Student: The target is a DUF2789 domain-containing protein.

Target sequence: MDTSKHTFSTLFQQLGLAADSDSIEDFIVRYSPLPSEVALQDAPFWSDSQAQFLEEGLEDDSDWAEIIDELDARMRH

Starting nanobody, numbered sequentially along the chain: EVQLVESGGGVVQPGRSLRLSCAASGFTFSLYIMHWVRQAPGKGLEWIGNINLNGIADYNPSLKSLVTISRDDSTNTLYLQMNSLRAEDTAIYYCARQDNVLAETIEELGSWGKGTLVTVSS

Computed backbone of the complex, before any changes:
Amino acid sequence: MDTSKHTFSTLFQQLGLAADSDSIEDFIVRYSPLPSEVALQDAPFWSDSQAQFLEEGLEDDSDWAEIIDELDARMRH
Amino acid sequence: EVQLVESGGGVVQPGRSLRLSCAASGFTFSLYIMHWVRQAPGKGLEWIGNINLNGIADYNPSLKSLVTISRDDSTNTLYLQMNSLRAEDTAIYYCARQDNVLAETIEELGSWGKGTLVTVSS
Repeated sequence: MDTSKHTFSTLFQQLGLAADSDSIEDFIVRYSPLPSEVALQDAPFWSDSQAQFLEEGLEDDSDWAEIIDELDARMRH
Repeated sequence: EVQLVESGGGVVQPGRSLRLSCAASGFTFSLYIMHWVRQAPGKGLEWIGNINLNGIADYNPSLKSLVTISRDDSTNTLYLQMNSLRAEDTAIYYCARQDNVLAETIEELGSWGKGTLVTVSS
């Protein structure tokens, strides 16, 4: 596992989703926009394990927080 | 409780148009990708298409010119417009909710209506 830098590709691999650039863009388009009252990790379309990973990844000492925040920002438009 | 109820089926003549509805309740309809699937007598499930959260639809290429999928999030209703119907379009038509992003096949969508029968016959 490459833990030196997290990208959308490594994030999507961790989520068990297709991680090529076209698949990532398609996902973002299909599940956007999220309403402002719904946090990314709270969206109903995640499995329980995906939601848990995202919630834990946003904790203060997580290596994943920056890329998860970037995905969140991308899914607001 | 998640409920999906299709309506609008019946007997129609070839060449006519028909609009099916799917009334959704028990969940936040606007946050789910929704699908239409059909099953002709004695055949397997055939995917018709889906519609994402922002209203953009994807279609089975073989049906794309014949169908239009839309959604009305204010009434929690999914629609299927079918045009130029032929006898081969006779089937039970189902709406389905894609329960989560991990579903890879139509059998894995998770939440299904009971279906509405469309019979195309002279």

All structures and binding outcomes here come from computation rather than experiment.

What does changing the binder's Asp99 to Phe do?

Tutor: Predicted affinity falls sharply. Asp99, in CDR3, only grazes the target's Pro44 and Phe45, and with Phe there the binder cannot be placed reliably. Such light contacts don't explain the loss, though a large ring replacing a small charged group might disturb the loop. The starting design remains our reference.

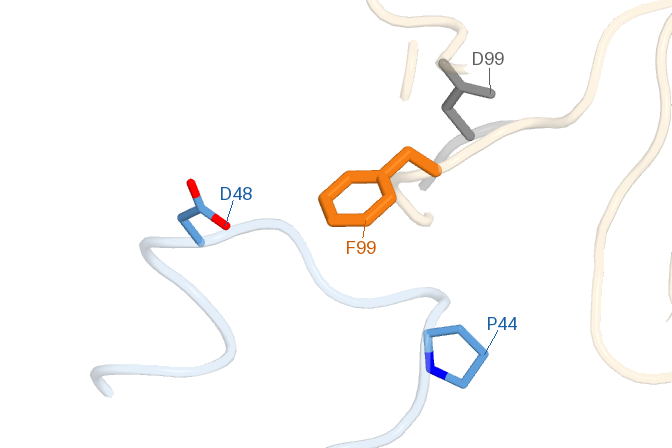
Asp99 to Phe, with the old side chain in gray, the new one in orange and the target's Pro44 and Asp48 in blue. Only one of the repeated predictions is pictured each time, with dashes for its possible hydrogen bonds; a bond that most other predictions lack is treated as absent in the text.

Student: What about Tyr32 to Leu together with Asn54 to Thr?

Tutor: That mutant is predicted to bind more weakly. In the reference, Tyr32 in CDR1 rests against the target's Pro44, while Asn54 in CDR2 brushes its Val29, Ser32 and Pro33. The mutant has no dependable binding geometry. Aromatic rings often stack well on proline, so losing Tyr may matter, but either mutation could be responsible.

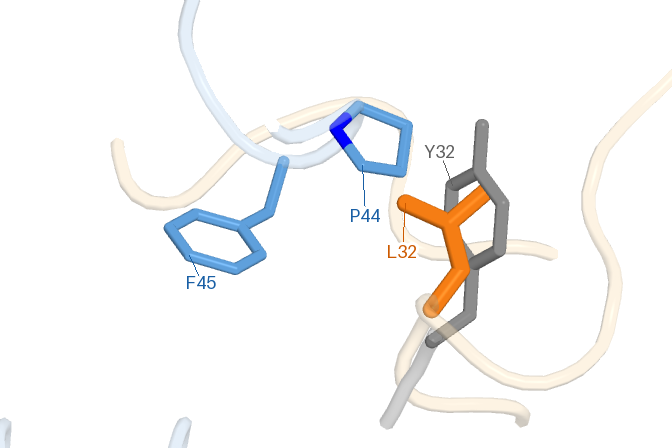
Tyr32 to Leu, beside the target's Pro44 and Phe45.

Student: And Asn100 to Met?

Tutor: It is expected to hurt badly. Asn100 in CDR3 lightly touches the target's Phe45, Trp46 and Ser47, and with Met no trustworthy arrangement of the complex emerges. Nearby aromatic residues don't guarantee room for a hydrophobic side chain, and Met may simply be too long.

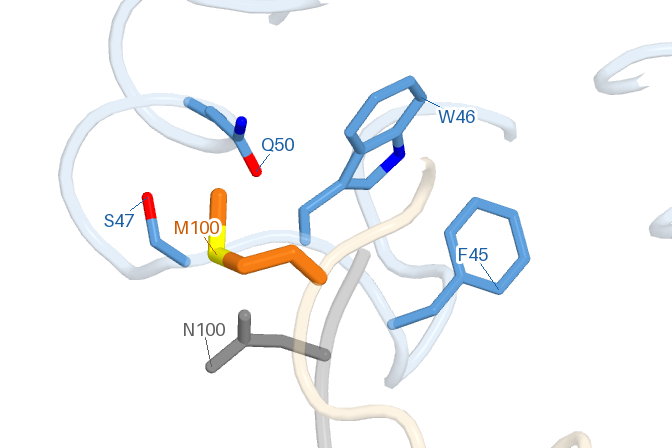
Asn100 to Met, with the target's Phe45, Trp46, Ser47 and Gln50.

Student: How does Leu31 to Pro fare?

Tutor: It is far inferior by the score. Leu31 in CDR1 lies against the target's Pro35 and Pro44, whose rings offer a nonpolar surface. With Pro, the binder's placement becomes uncertain. Proline has less reach and also constrains the backbone, and either could contribute.

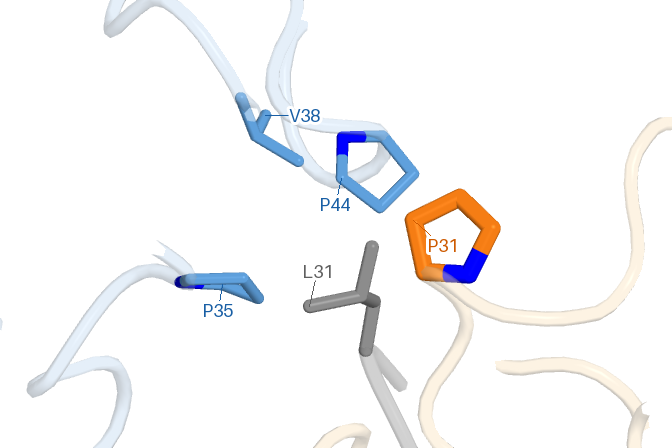
Leu31 to Pro, near the target's Pro35, Val38 and Pro44.

Student: What about Leu31 to Val?

Tutor: This mutant is also predicted to bind much more weakly. The packing of Leu against the two target prolines gives way to a complex too uncertain to interpret. Val is hydrophobic and lacks proline's ring constraint, which suggests that the position depends on leucine's length or shape.

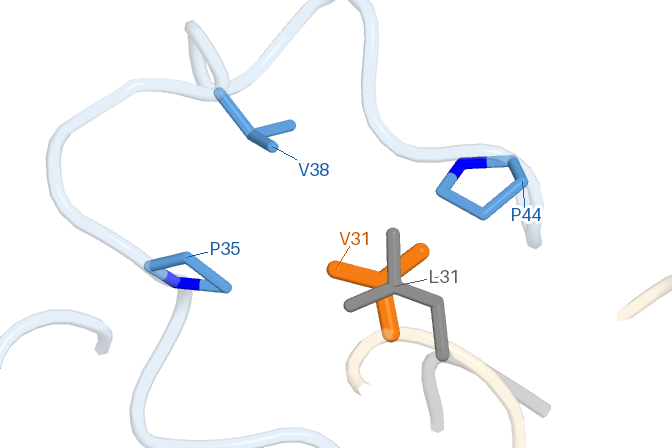
Leu31 to Val, with the target's Pro35, Val38 and Pro44.

Student: What happens with Ile33 to Val?

Tutor: Predicted affinity rises. Ile33 in CDR1 contacts the target's Arg30 and Tyr31. Val, one carbon smaller, keeps only the Tyr31 contact, while the binder's Asn52 gains a hydrogen bond to that arginine. Trimming the side chain may let the arginine settle against a polar partner. This mutant becomes the reference.

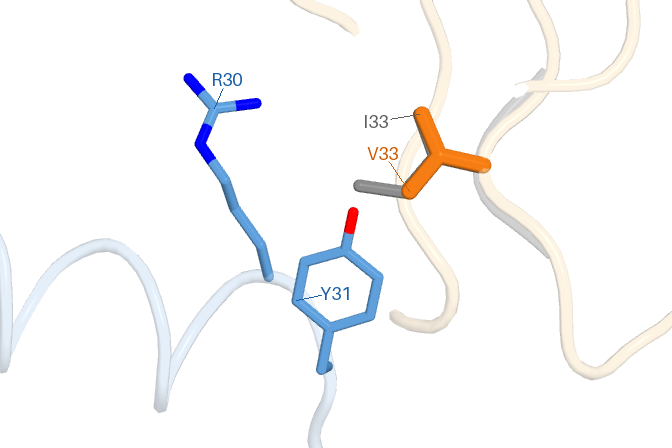
Ile33 to Val, beside the target's Arg30 and Tyr31.

Student: And Ser30 to Arg combined with Asn100 to Thr?

Tutor: The pair is expected to help. The binder's Ser30 in CDR1 has no consistent contact, whereas Arg reaches the target's Pro35 and forms a salt bridge with its Glu37. That suits a long side chain with a positive tip. At binder position 100, Asn leans on the target's Ser47 in the current reference, and Thr lies against Trp46 instead, perhaps using its methyl group. Neither mutation can be credited alone, and both enter the reference.

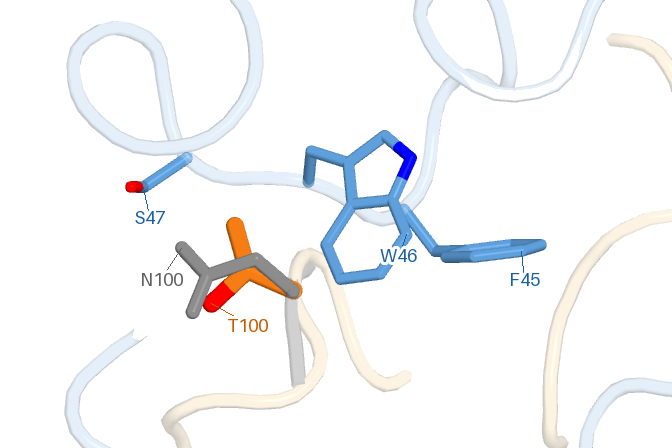
Asn100 to Thr, with the target's Phe45, Trp46 and Ser47.

Student: What does Leu53 to Gln do?

Tutor: Predicted affinity falls steeply. Leu53 in CDR2 makes a backbone-to-backbone hydrogen bond with the target's Arg30 and nestles against its Tyr31. The Gln mutant has no convincing docked position. Gln could make the same backbone bond in principle, so the likelier problem is a polar amide replacing a hydrocarbon next to the aromatic ring.

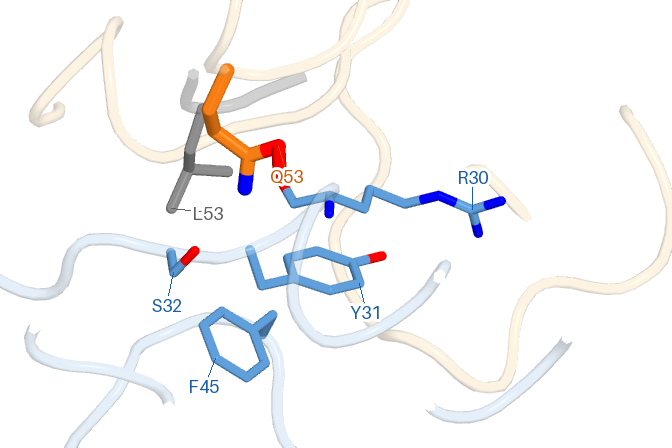
Leu53 to Gln, among the target's Arg30, Tyr31, Ser32 and Phe45.

Student: How about Asn52 to Gly?

Tutor: That mutant is predicted to bind much more tightly. Asn52 in CDR2 presses against the target's Arg30. Gly hardly touches it, and the binder's Asn50 gains a hydrogen bond to that arginine. Removing Asn may relieve an awkward fit or let the backbone adjust. Gly52 is carried into the new reference.

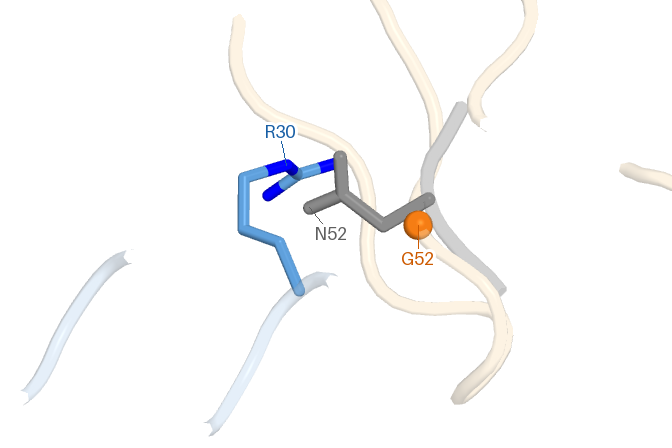
Asn52 to Gly, next to the target's Arg30.

Student: Then what about Gly52 to Tyr?

Tutor: Predicted affinity is about unchanged. Unlike Gly, Tyr makes firm contact with the target's Arg30 and Tyr31. The binder's Leu53 picks up the target's Phe45, and Asn54 gains packing and a backbone hydrogen bond with the arginine. In exchange, Asn50 loses its bond to that arginine, and Asn54 loses its backbone bond to the target's Ser32. The gains and losses may cancel. Since Tyr is tolerated, small size alone cannot explain the advantage of Gly over Asn. The reference keeps Gly.

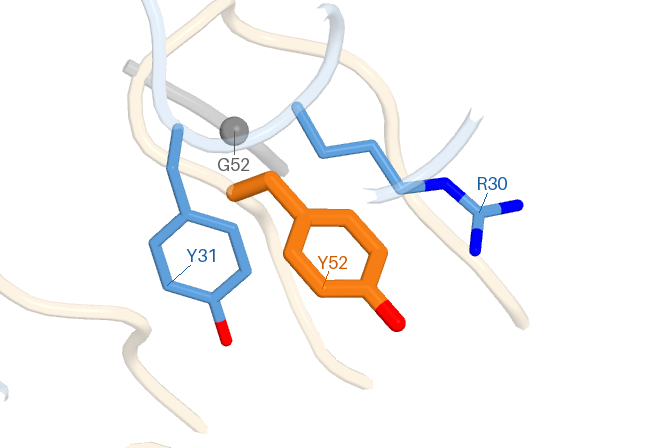
Gly52 to Tyr, with the target's Arg30 and Tyr31.

Student: What comes of Tyr32 to Met plus Leu102 to His?

Tutor: The combination is inferior by the score. Met32 still contacts the target's Pro44, as Tyr does. In CDR3, Leu102 rests on the target's Gln50, while His instead hydrogen bonds to the backbone of its Gly16. Elsewhere, the binder's Asn50 and Asn54 lose their hydrogen bonds to the target's Arg30 and Val29 backbone, respectively, and Thr100 comes off the target's Trp46. The binder may shift as a whole, though the effects of the two mutations cannot be separated.

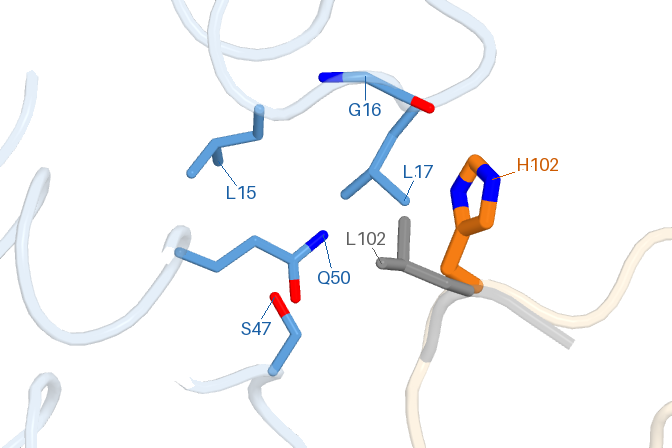
Leu102 to His, with the target's Leu15, Gly16, Leu17, Ser47 and Gln50.

Student: And Val101 to Trp?

Tutor: It is expected to hurt greatly. Val101 in CDR3 sits in a hydrophobic cluster formed by the target's Leu17, Phe27, Tyr31, Phe45 and Trp46, and makes a backbone-to-backbone hydrogen bond with Phe45. With Trp, no reliable binding mode appears. A pocket that encloses valine so closely probably lacks room for an indole ring.

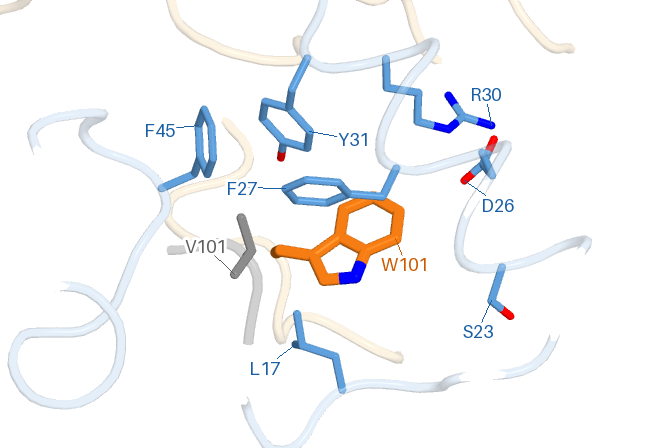
Val101 to Trp, with target residues including Leu17, Phe27, Tyr31 and Phe45.

Student: What does Ile56 to Asn change?

Tutor: It is roughly level with the reference by the score. Ile56 in CDR2 makes no lasting contact, and Asn merely skims the target's Val29. There seems to be little to gain or lose, and Ile stays.

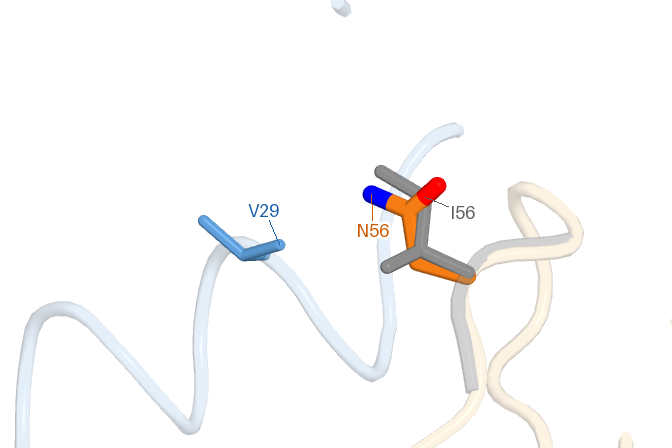
Ile56 to Asn, near the target's Val29.

Student: How does Leu31 to Ile compare?

Tutor: It is predicted to bind more weakly. Ile retains the contacts with the target's Pro35 and Pro44, but the binder's Thr100 loses its packing against the target's Trp46. Ile matches Leu in size and branches closer to the backbone, which may alter how the binder sits. Taken with Pro and Val, this suggests a preference for leucine's particular shape.

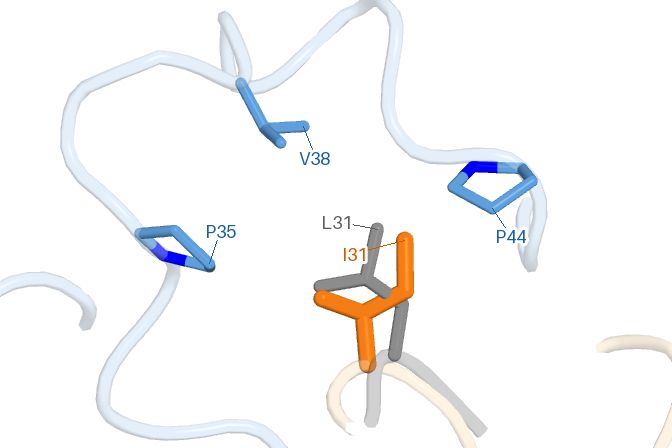
Leu31 to Ile, beside the target's Pro35, Val38 and Pro44.

Student: What about Ile56 to Phe?

Tutor: Predicted affinity holds about steady. Neither Ile nor Phe engages the target consistently, so the ring apparently finds nothing to rest on. The reference is unchanged.

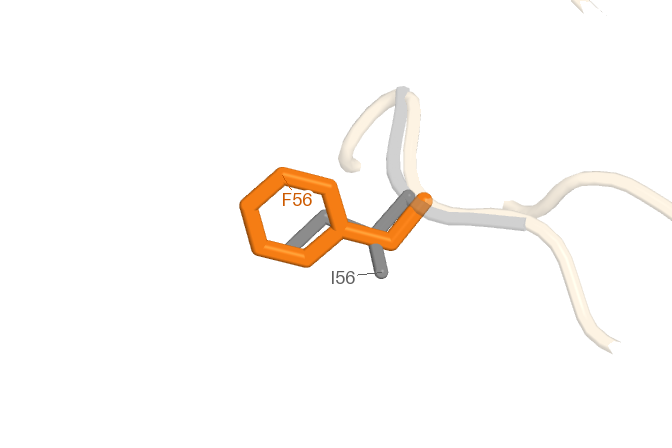
Ile56 to Phe, with no target residue close enough to be drawn.

Student: And Ile56 to Asn together with Leu102 to Gln?

Tutor: This pair is expected to hurt. Asn56 again just grazes the target's Val29. Gln102 keeps the contact Leu makes with the target's Gln50 and adds a hydrogen bond to its Leu15 backbone. However, the binder's Asn54 loses its bond to the Val29 backbone, and Thr100 leaves the target's Trp46. Because Ile56 to Asn is neutral alone, Leu102 to Gln is the likely cause. One new hydrogen bond need not repay what is lost elsewhere.

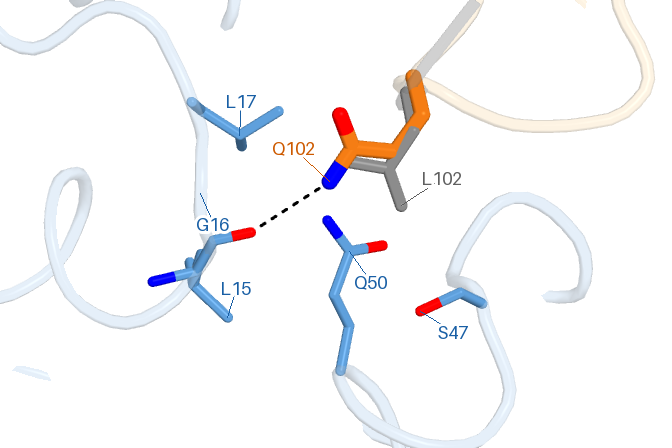
Leu102 to Gln, with the target's Leu15, Gly16, Leu17, Ser47 and Gln50.

Student: What happens with Ile56 to Leu?

Tutor: It is predicted to bind about as tightly as the reference, which keeps Ile. Neither side chain has a stable partner on the target, consistent with the tolerance for Asn and Phe here.

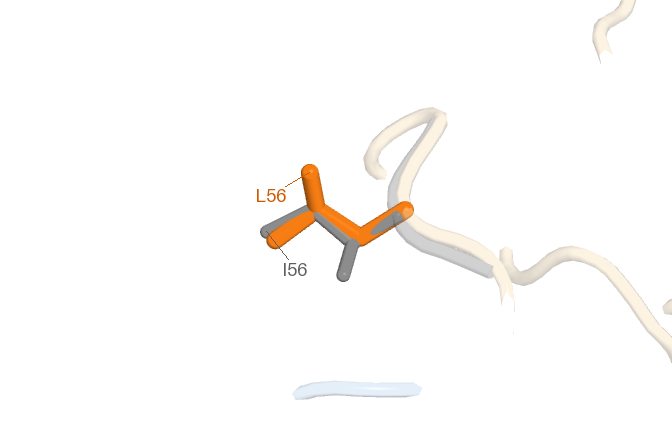
Ile56 to Leu, with no target residue near enough to show.

Student: Which design is best overall?

Tutor: The one carrying Ser30 to Arg, Ile33 to Val, Asn52 to Gly and Asn100 to Thr. It is predicted to bind far more tightly than the starting nanobody, and its interface is modelled with confidence.

Its sequence is: EVQLVESGGGVVQPGRSLRLSCAASGFTFRLYVMHWVRQAPGKGLEWIGNIGLNGIADYNPSLKSLVTISRDDSTNTLYLQMNSLRAEDTAIYYCARQDTVLAETIEELGSWGKGTLVTVSS

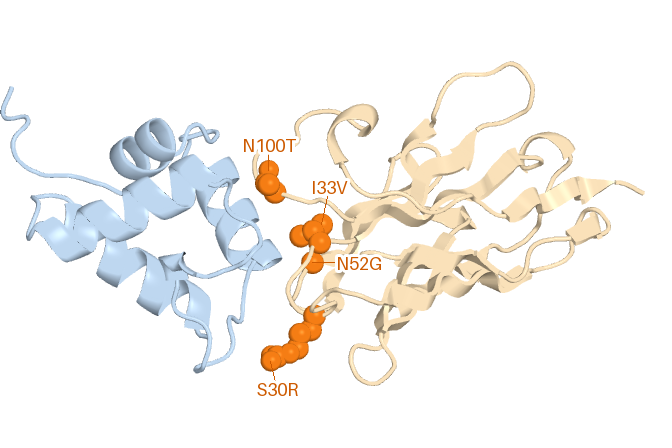
The whole final complex, with the target in pale blue, the binder in pale orange and the side chains that differ from the start as orange spheres.

Student: So what does this target want from a binder?

Tutor: The predictions favor closely fitted hydrophobic side chains at the core: Val101 in the target's aromatic pocket, Leu31 across its Pro35 and Pro44, and Leu53 and Val33 against its Tyr31. They also support keeping Leu102 on the target's Gln50 and, less certainly, Tyr32 on its Pro44.

Around that core, they favor polar partners. The binder's Asn50 and Asp58 hold the target's Arg30 through a hydrogen bond and a salt bridge, Asn54 bonds to the target's backbone at Val29 and Ser32, and Gln98 bonds to its Tyr31. The binder's Arg30 and Thr100, favored as a pair, reach the target's Glu37 and Trp46. Binder position 52 does well with Gly or Tyr, and position 56 accepts varied side chains.

The predictions argue against bulky replacements at binder positions 99 to 101, Gln at 53, and Pro, Val or even Ile at 31. They also discourage polar replacements at 102, whose new hydrogen bonds come with lost contacts elsewhere.